The target was a PCI domain-containing protein from Candidatus Lokiarchaeota archaeon.

Target sequence: MDANHFVRDLNDAKKLMRNEKYLDALCILNKLKEADKAGNFDYNLTHKLYQLISNSQSLYNQQRVLSVVKKISHEQRSISFIDLKEMLNKQENVELDEQILRREVEILILRSLLNCKIKGNDLVF

Starting minibinder sequence: DEEFIEEAEKIFGKLHEEFKEIFKDPDSEDAEEKVDLVLEKARELFREARKYAKKSFDDEEREEAIRIVYMLMNDILQLILDFLRKREQ

Folding the sequences together gives this model.
């Protein structure tokens, strides 16, 4: 894959991300990740590739977490991250380890999309 | 529209680079203060970018502009939280 083709695919992935089609974007980005392993692309392109992968995965995770947490906040005063992880897996078919799940919740709080607090291993509404 | 995206990417890109410099020395005396400053700058820019988009664009362009600002802000927040977690260890 030449550098011009790589850049076109990066831009296609960015367009998908702008439309909140994160899984479709990750499909392209993962193919570019494999091409990057086999090729010798410019460092700036490789850096941008991994930024987009991380950002797409995080944004997708946040959408799924937000959906589940907002539903829970109407039913309960708190939930453990272990239980939240299990509900996320069952309801959204998303498996995150607890450390990643906590990070995504922290980002949602910093973005002011969730109005809750983390206390130990619990998310409190 | 296209000018808004380019300006937003430029501004958030500069913040991203500023934070990367802080990240190189996470144990410095003023690292936490510098992180708080970068976080506050990012929040201000996020608010201003959203305000501008709501005033300047119609419904579809506004939603696209806001999504782009979310993408740029998410990049910075990931770096901040990675840094904070490294300091806790």
């Amino acid at each position: 894959m030449d550098a011009n083709h790589f850049v076109r695919d990066l831009n296609d992935a960015k367009k998908l991300m702008r439309n909140e089609k994160y899984l479709d974007a990750l499909c392209i980005l993962n193919k570019l990740k494999e091409a990057d392993k086999a090729g010798n692309f410019d460092y700036n392109l490789t850096h941008k590739l991994y930024q987009l992968i991380s950002n797409s995965q995080s944004l997708y995770n946040q959408q799924r977490v937000l959906s589940v947490v907002k539903k829970i906040s109407h039913e309960q005063r708190s939930i453990s991250f272990i239980d939240l992880k299990e509900m996320l897996n069952k309801q959204e078919n998303v498996e995150l380890d607890e450390q990643i799940l906590r990070r995504e919740v922290e980002i949602l709080i910093l973005r002011s999309l969730l109005n809750c607090k983390i206390k130990g291993n619990d998310l409190v509404f | 529209d296209e000018e808004f995206i380019e300006e937003a990417e430029k501004i958030f890109g500069k913040l991203h680079e500023e934070f990367k410099e802080i990240f190189k020395d996470p144990d410095s005396e003023d690292a936490e203060e510098k992180v708080d400053l970068v976080l506050e700058k990012a929040r201000e820019l996020f608010r201003e970018a959203r305000k501008y988009a709501k005033k300047s664009f119609d419904d579809e362009e506004r939603e696209e502009a806001i999504r782009i600002v979310y993408m740029l802000m998410n990049d910075i927040l990931q770096l901040i939280l990675d840094f904070l977690r490294k300091r806790e260890q």

All structures and binding outcomes described here were predicted by computation, and none was measured experimentally.

## Mutant 1

M71I was predicted to bind far better than the starting design and became the baseline. The original binder had no reliable placement on the target, whereas I71, in its third helix, rested against target M17 and L59 and made a backbone hydrogen bond to target N55. A compact, branched side chain probably suited this hydrophobic patch better than flexible methionine.

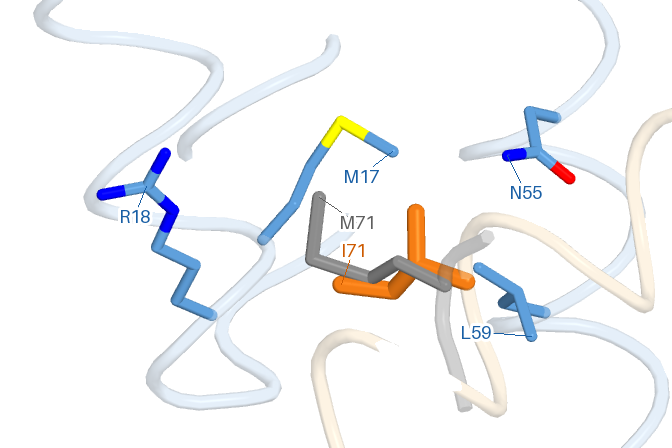
M71I near target M17, R18, N55 and L59, with the old side chain gray, the new one orange and target residues blue. Each close-up shows one of several predicted models, with close polar atoms joined by dashes; the text follows the consensus of the predictions, so the two can differ.

## Mutant 2

R43Y+R50E+R67E+N74Y greatly underperformed the baseline in silico, leaving no well-defined complex. Binder N74 had hydrogen-bonded to target N55, S58 and Q62, a network that bulky tyrosine was unlikely to reproduce. R67E also put a negative charge where arginine had lain against target E20.

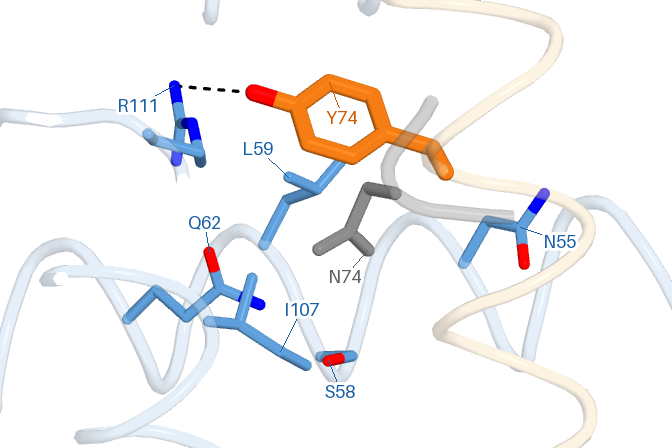
N74Y beside target N55, S58, L59 and Q62.

## Mutant 3

Predicted affinity was much lower for H16T+R43K+Q78N. Binder Q78 had hydrogen-bonded to target S54, N55 and R103, while the shorter asparagine reached only S54 and S58. Binder K43 formed a salt bridge with target E106 but approached the like-charged R103, and binder R85 lost its own bridge to E106. No single cause could be separated.

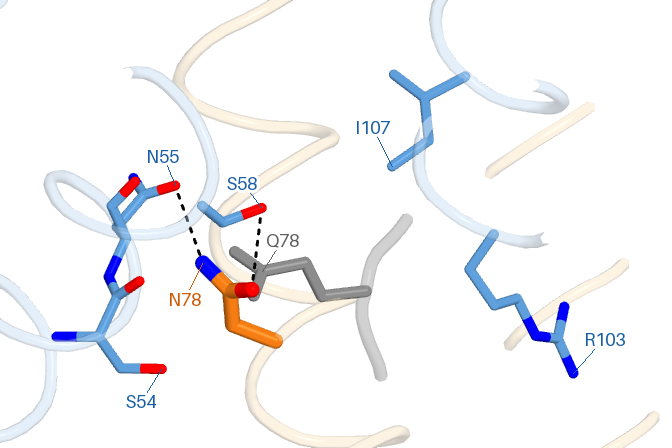
Q78N among target S54, N55, S58 and R103.

## Mutant 4

N74G+Q78R+L81I+D82E was predicted to destabilize the complex severely, and the binder's position became uncertain. Glycine removed the hydrogen-bonding side chain at binder position 74, and R78 brought positive charge toward target R103, plausibly repelling it. The other replacements altered L81, which had touched target R103 and I107, and D82, the salt-bridge partner of R103.

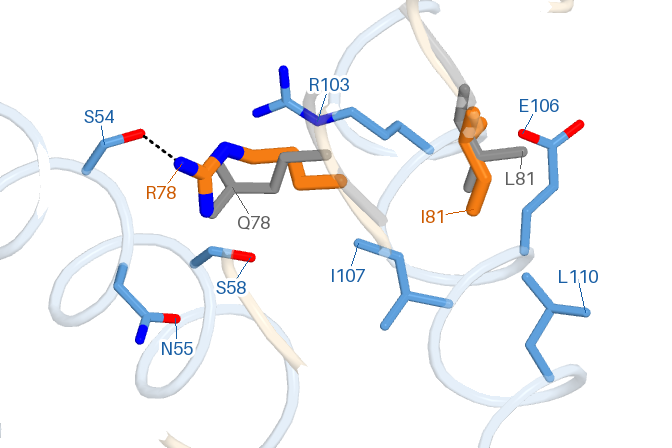
Q78R and L81I near target S58, R103, E106 and I107.

## Mutant 5

Y70F left predicted binding essentially unchanged and was not adopted. Like tyrosine, phenylalanine lay against target R111, and it also reached L59 and I107. The hydroxyl therefore seemed dispensable, and the added hydrophobic contact brought no evident benefit.

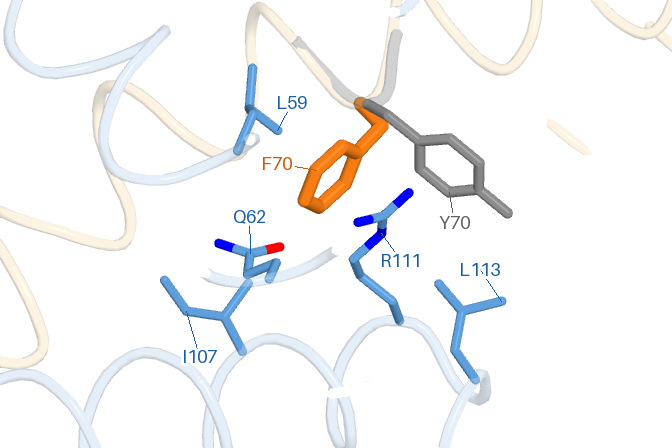
Y70F beside target L59, I107 and R111.

## Mutant 6

The predicted effect of H16Q+Y70D+R85Y was neutral, so the baseline stood. Binder Q16 gained a hydrogen bond to target Q51, D70 paired with target R111, and Y85 exchanged arginine's salt bridge to target E106 for a hydrogen bond. Binder Q78 meanwhile lost contact with target R103, so gains and losses may have cancelled.

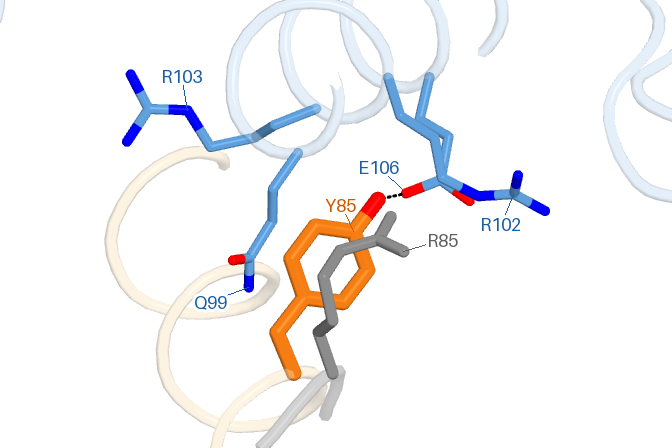
R85Y near target Q99, R102, R103 and E106.

## Mutant 7

E9D+I68V+M73L+L77F was predicted to bind worse. Binder F77 extended leucine's contact with target I107 to L110, and V68 stayed against target R18, but positions 9 and 73 lost their faint contacts. Binder Q78 also lost its hydrogen bond to target R103, perhaps because the larger ring at 77 shifted the helix.

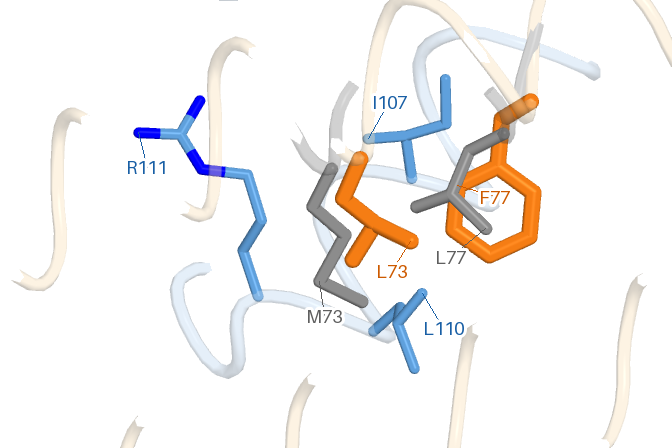
L77F and M73L near target I107, L110 and R111.

## Mutant 8

With H16T+I71F+D75H+D82W, predicted affinity fell sharply and no dependable binding mode remained. Phenylalanine may have been too large for the site isoleucine had filled by target M17 and L59. The mutant also gave up binder D75, which had hydrogen-bonded to target Q51, and D82, which had paired with target R103.

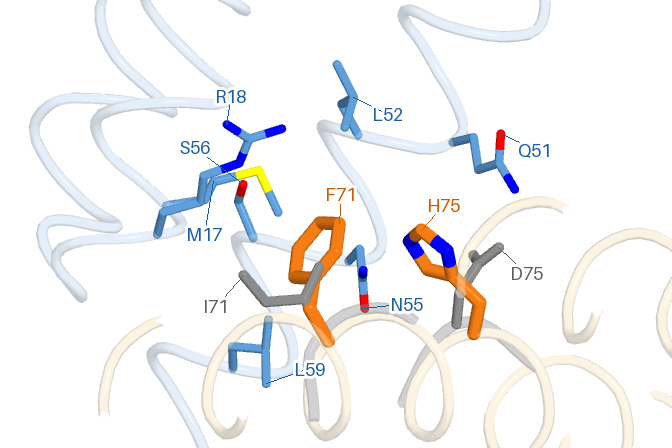
I71F and D75H overlaid on the baseline pose, near target M17, Q51, N55 and L59.

## Mutant 9

R67W+Y70Q+L77W+Q78Y underperformed by a wide margin in silico and could not be placed reliably. Binder R67 had donated a hydrogen bond to the backbone of target R18, and Y70 had lain along target R111. Large rings at 77 and 78 probably crowded the surface around target I107 and S58, previously met by leucine and glutamine.

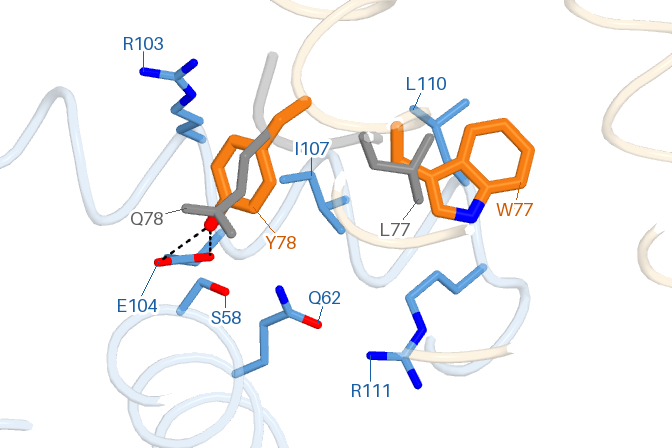
Q78Y and L77W near target S58, R103, I107 and L110.

## Mutant 10

The predicted effect of I71W+Q78Y+L81Y was strongly negative, again without a settled complex. All these replacements put aromatic rings on the contact face of the binder's third helix, where smaller residues had met target M17, L59, S58 and I107. The combined bulk likely prevented close approach.

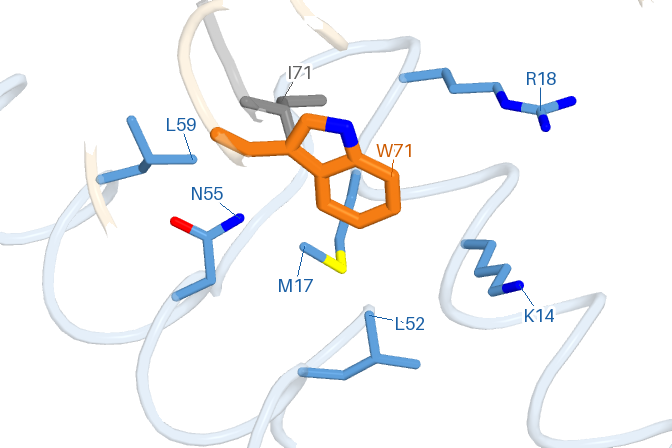
I71W beside target M17, R18, N55 and L59.

## Mutant 11

A8V+H16Y+Q78I+L81V outperformed the baseline in silico and replaced it. Binder Y16, in the first helix, leaned on target Q51, which histidine had only grazed. I78 gave up glutamine's hydrogen bonds and rested against target S58, suggesting that those bonds were not essential. V81 kept leucine's contacts with target R103 and I107 and added E106, while V8 stayed off the interface. Compact, branched residues may have seated the third helix better, although no replacement was tested alone.

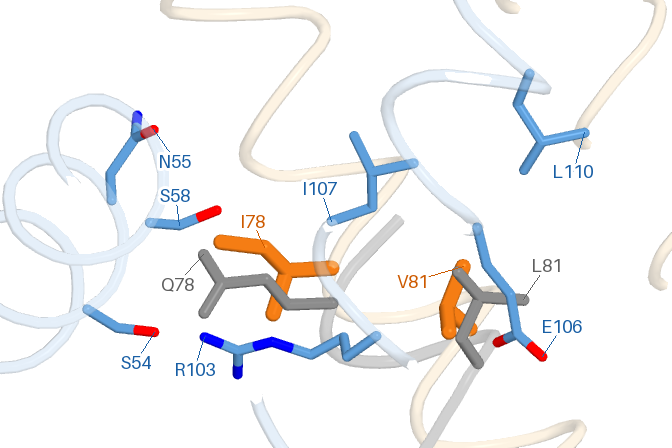
Q78I and L81V near target S58, R103, E106 and I107.

## Mutant 12

V35A+Y70E+R85L was predicted to stabilize the complex and was carried forward. Binder E70 formed a salt bridge with target R111, which tyrosine had simply lain against. L85 settled along target R102 and R103, whereas arginine had only brushed this region, and position 35 made no lasting contact before or after. Both interface changes made the binder less positive opposite target arginines, a plausible source of the gain.

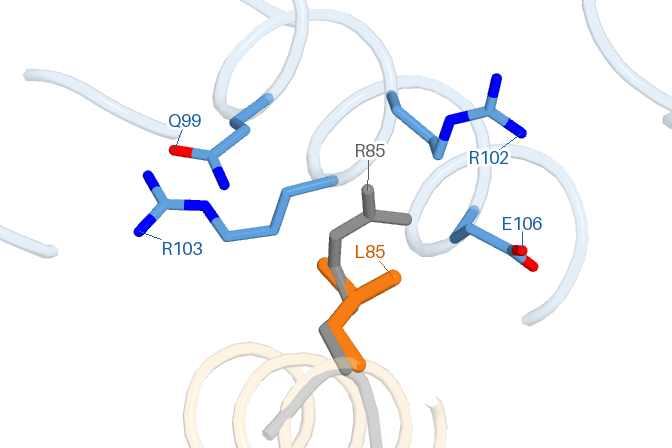
R85L near target Q99, R102, R103 and E106.

## Mutant 13

E17A+I71E+L77N+D82N was predicted to bind far worse. Binder E71 still touched target M17, and N77 still touched target I107 and L110, but polar groups now faced hydrophobic side chains, probably at a cost in lost hydration. N82, like the aspartate before it, scarcely reached target R103, and binder D75 lost its hydrogen bond to target Q51.

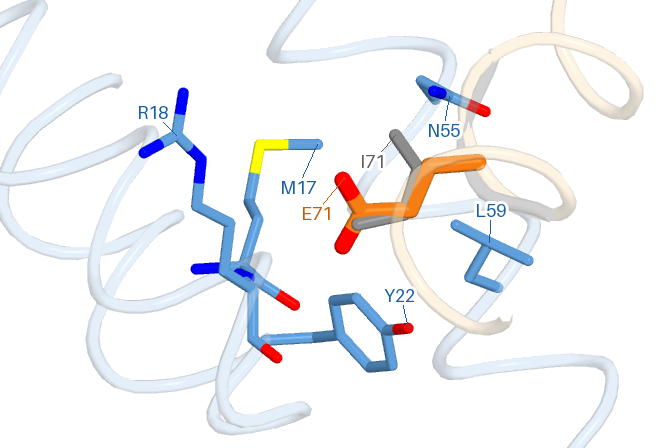
I71E beside target M17, R18, N55 and L59.

## Mutant 14

Predicted affinity was lower for E64R+I68V+E70D+V81H. Binder R64 lost glutamate's contact with target R18, possibly through charge repulsion, while V68 still touched R18 and D70 preserved the salt bridge to target R111. H81 hydrogen-bonded to target E106 but gave up valine's hydrophobic contact with I107, which may have been a poor exchange.

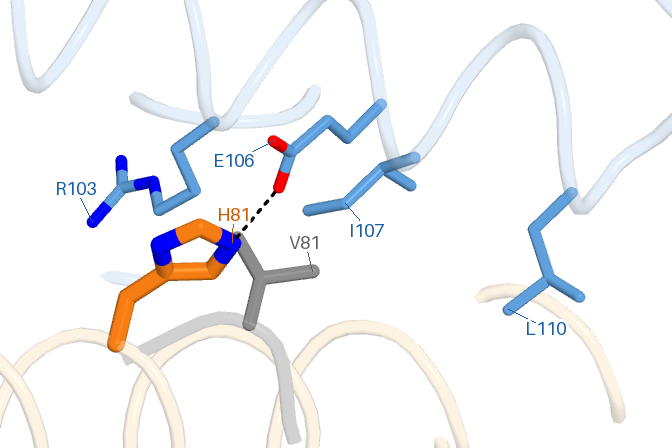
V81H near target R103, E106, I107 and L110.

## Mutant 15

E6D made no appreciable difference in silico and was not retained. Neither acid at this position in the binder's first helix made a persistent contact with the target.

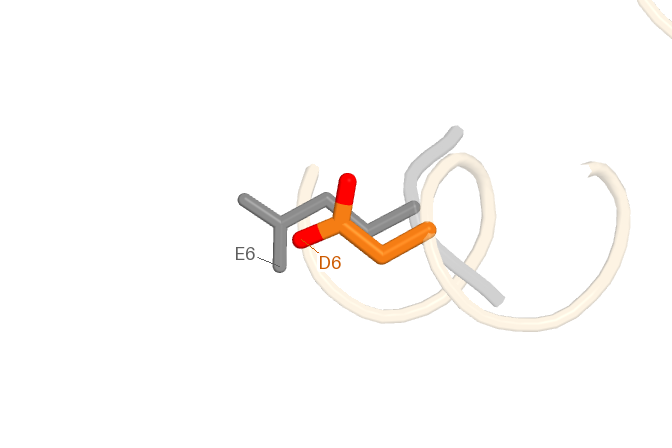
E6D, with no target residue close enough to be drawn.

## Mutant 16

R43W+D75Q+L77I+L85D underperformed in silico. Binder D85 abandoned leucine's contacts with target R102 and R103 and sat near the like-charged E106, a likely penalty. Q75 kept aspartate's hydrogen bond to target N55 but lost that to Q51. I77 touched the same residues as leucine, and W43 remained marginal to the interface.

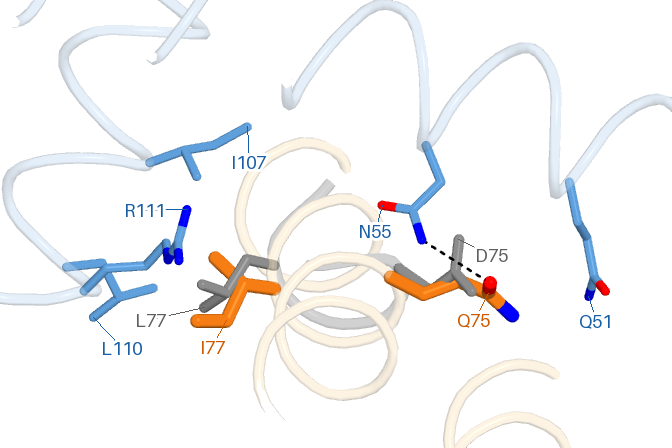
L77I and D75Q near target Q51, N55, I107, L110 and R111.

## Mutant 17

N74S+L77A+V81Y+Q89Y had a large negative predicted effect. Binder S74 lacked asparagine's hydrogen bond to target S58, A77 no longer reached target L110 or R111, and Y81 lost contact with target R103. A new hydrogen bond from Y89, at the binder's end, to target R102 apparently could not offset the thinner central interface.

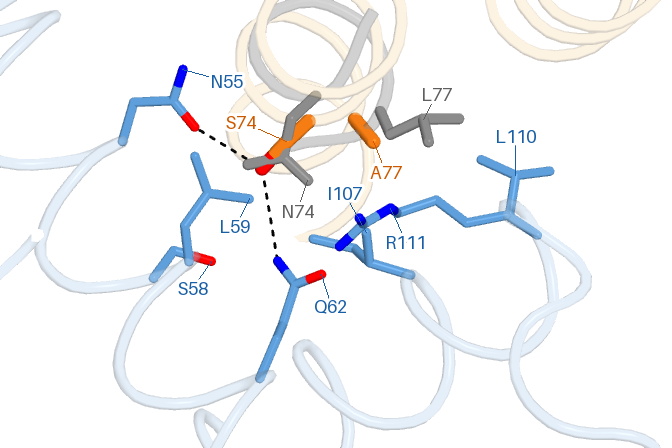
N74S and L77A near target N55, S58, Q62, I107 and L110.

## Mutant 18

R43Q+K54E+R67K+M73R was predicted to bind better and became the baseline. Binder K67 traded arginine's hydrogen bond to the backbone of target R18 for a salt bridge with target E20. Q43, in the second helix, hydrogen-bonded to the backbone of target L110, which arginine had only skimmed, and E54 remained out of contact. These new bonds may have outweighed the closeness of K67 and R73 to the like-charged target R111, a residue that R73, unlike methionine, also lay against.

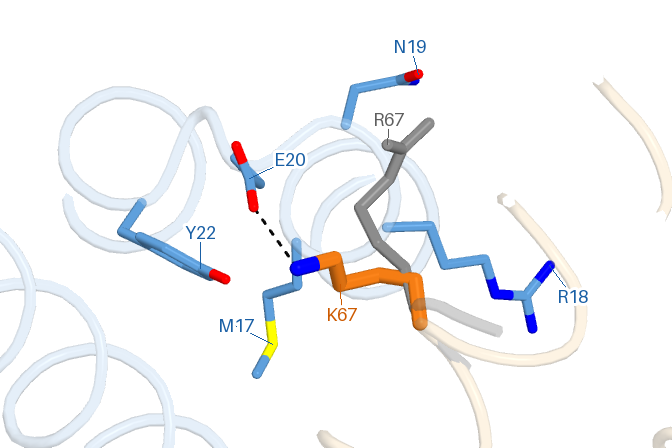
R67K beside target M17, R18 and E20.

## Mutant 19

D75E+L77R+I78D was predicted to destabilize the complex greatly, leaving the binder without a credible placement. Charged residues replaced L77 and I78, which had rested on target I107 and on S58 and R103, respectively, and burying such charges was probably costly. The longer acid at 75 may also have disturbed the hydrogen bond to target Q51.

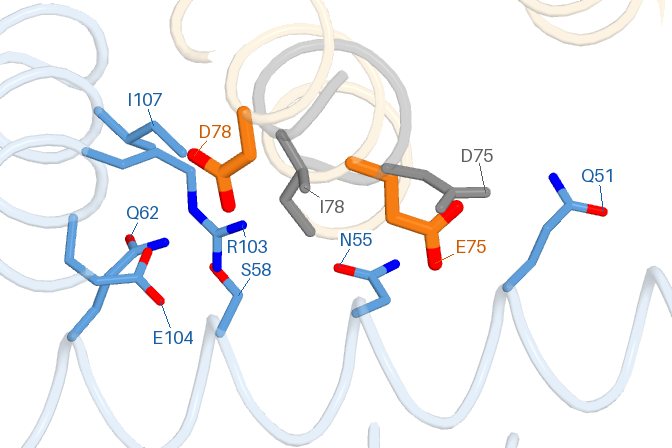
I78D and D75E overlaid on the baseline pose, near target Q51, N55, S58 and R103.

## The final design and the target's preferences

Mutant 18 was the best design overall, combining the replacements of mutants 1, 11, 12 and 18. Its interface was modelled with confidence, and it was predicted to bind far better than the starting design.

Final sequence: DEEFIEEVEKIFGKLYEEFKEIFKDPDSEDAEEKADLVLEKAQELFREARKYAEKSFDDEEREEAIKIVEILRNDILILIVDFLLKREQ

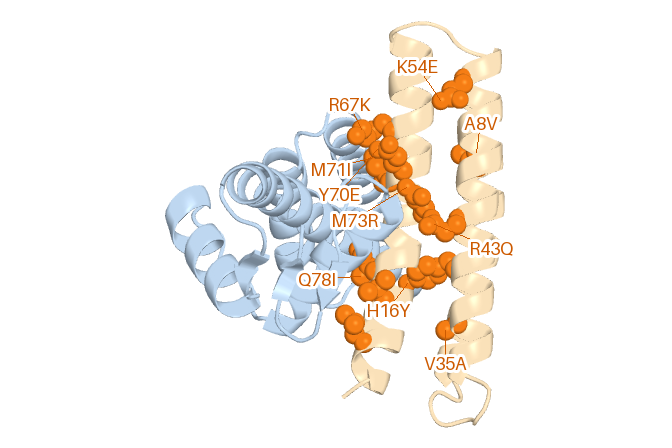
The final complex, with the target pale blue, the binder pale orange and side chains that differ from the start as orange spheres.

The predictions favored an interface carried by the binder's third helix, with modestly sized aliphatic residues at its center. Isoleucine at 71, by target M17, had the clearest support, as the only gain from a lone replacement. The best design also used L77 and V81 against target I107, I78 against S58, and L85 along R102 and R103. Among these, binder N74 hydrogen-bonded to target N55, S58 and Q62, and D75 to Q51, and every mutant altering either was predicted to bind worse.

Around this center, the predictions favored complementary charges: binder K67 opposite target E20, E70 opposite R111 and D82 opposite R103, although position 70 also tolerated aromatic rings. Binder Y16 and Q43 added support from the other helices, at target Q51 and L110. They disfavored aromatic or charged residues at 71, 77 and 78, rings at 81, and an acid at 85 near target E106. Because nearly all of these appeared in combinations, the individual preferences remained inferences.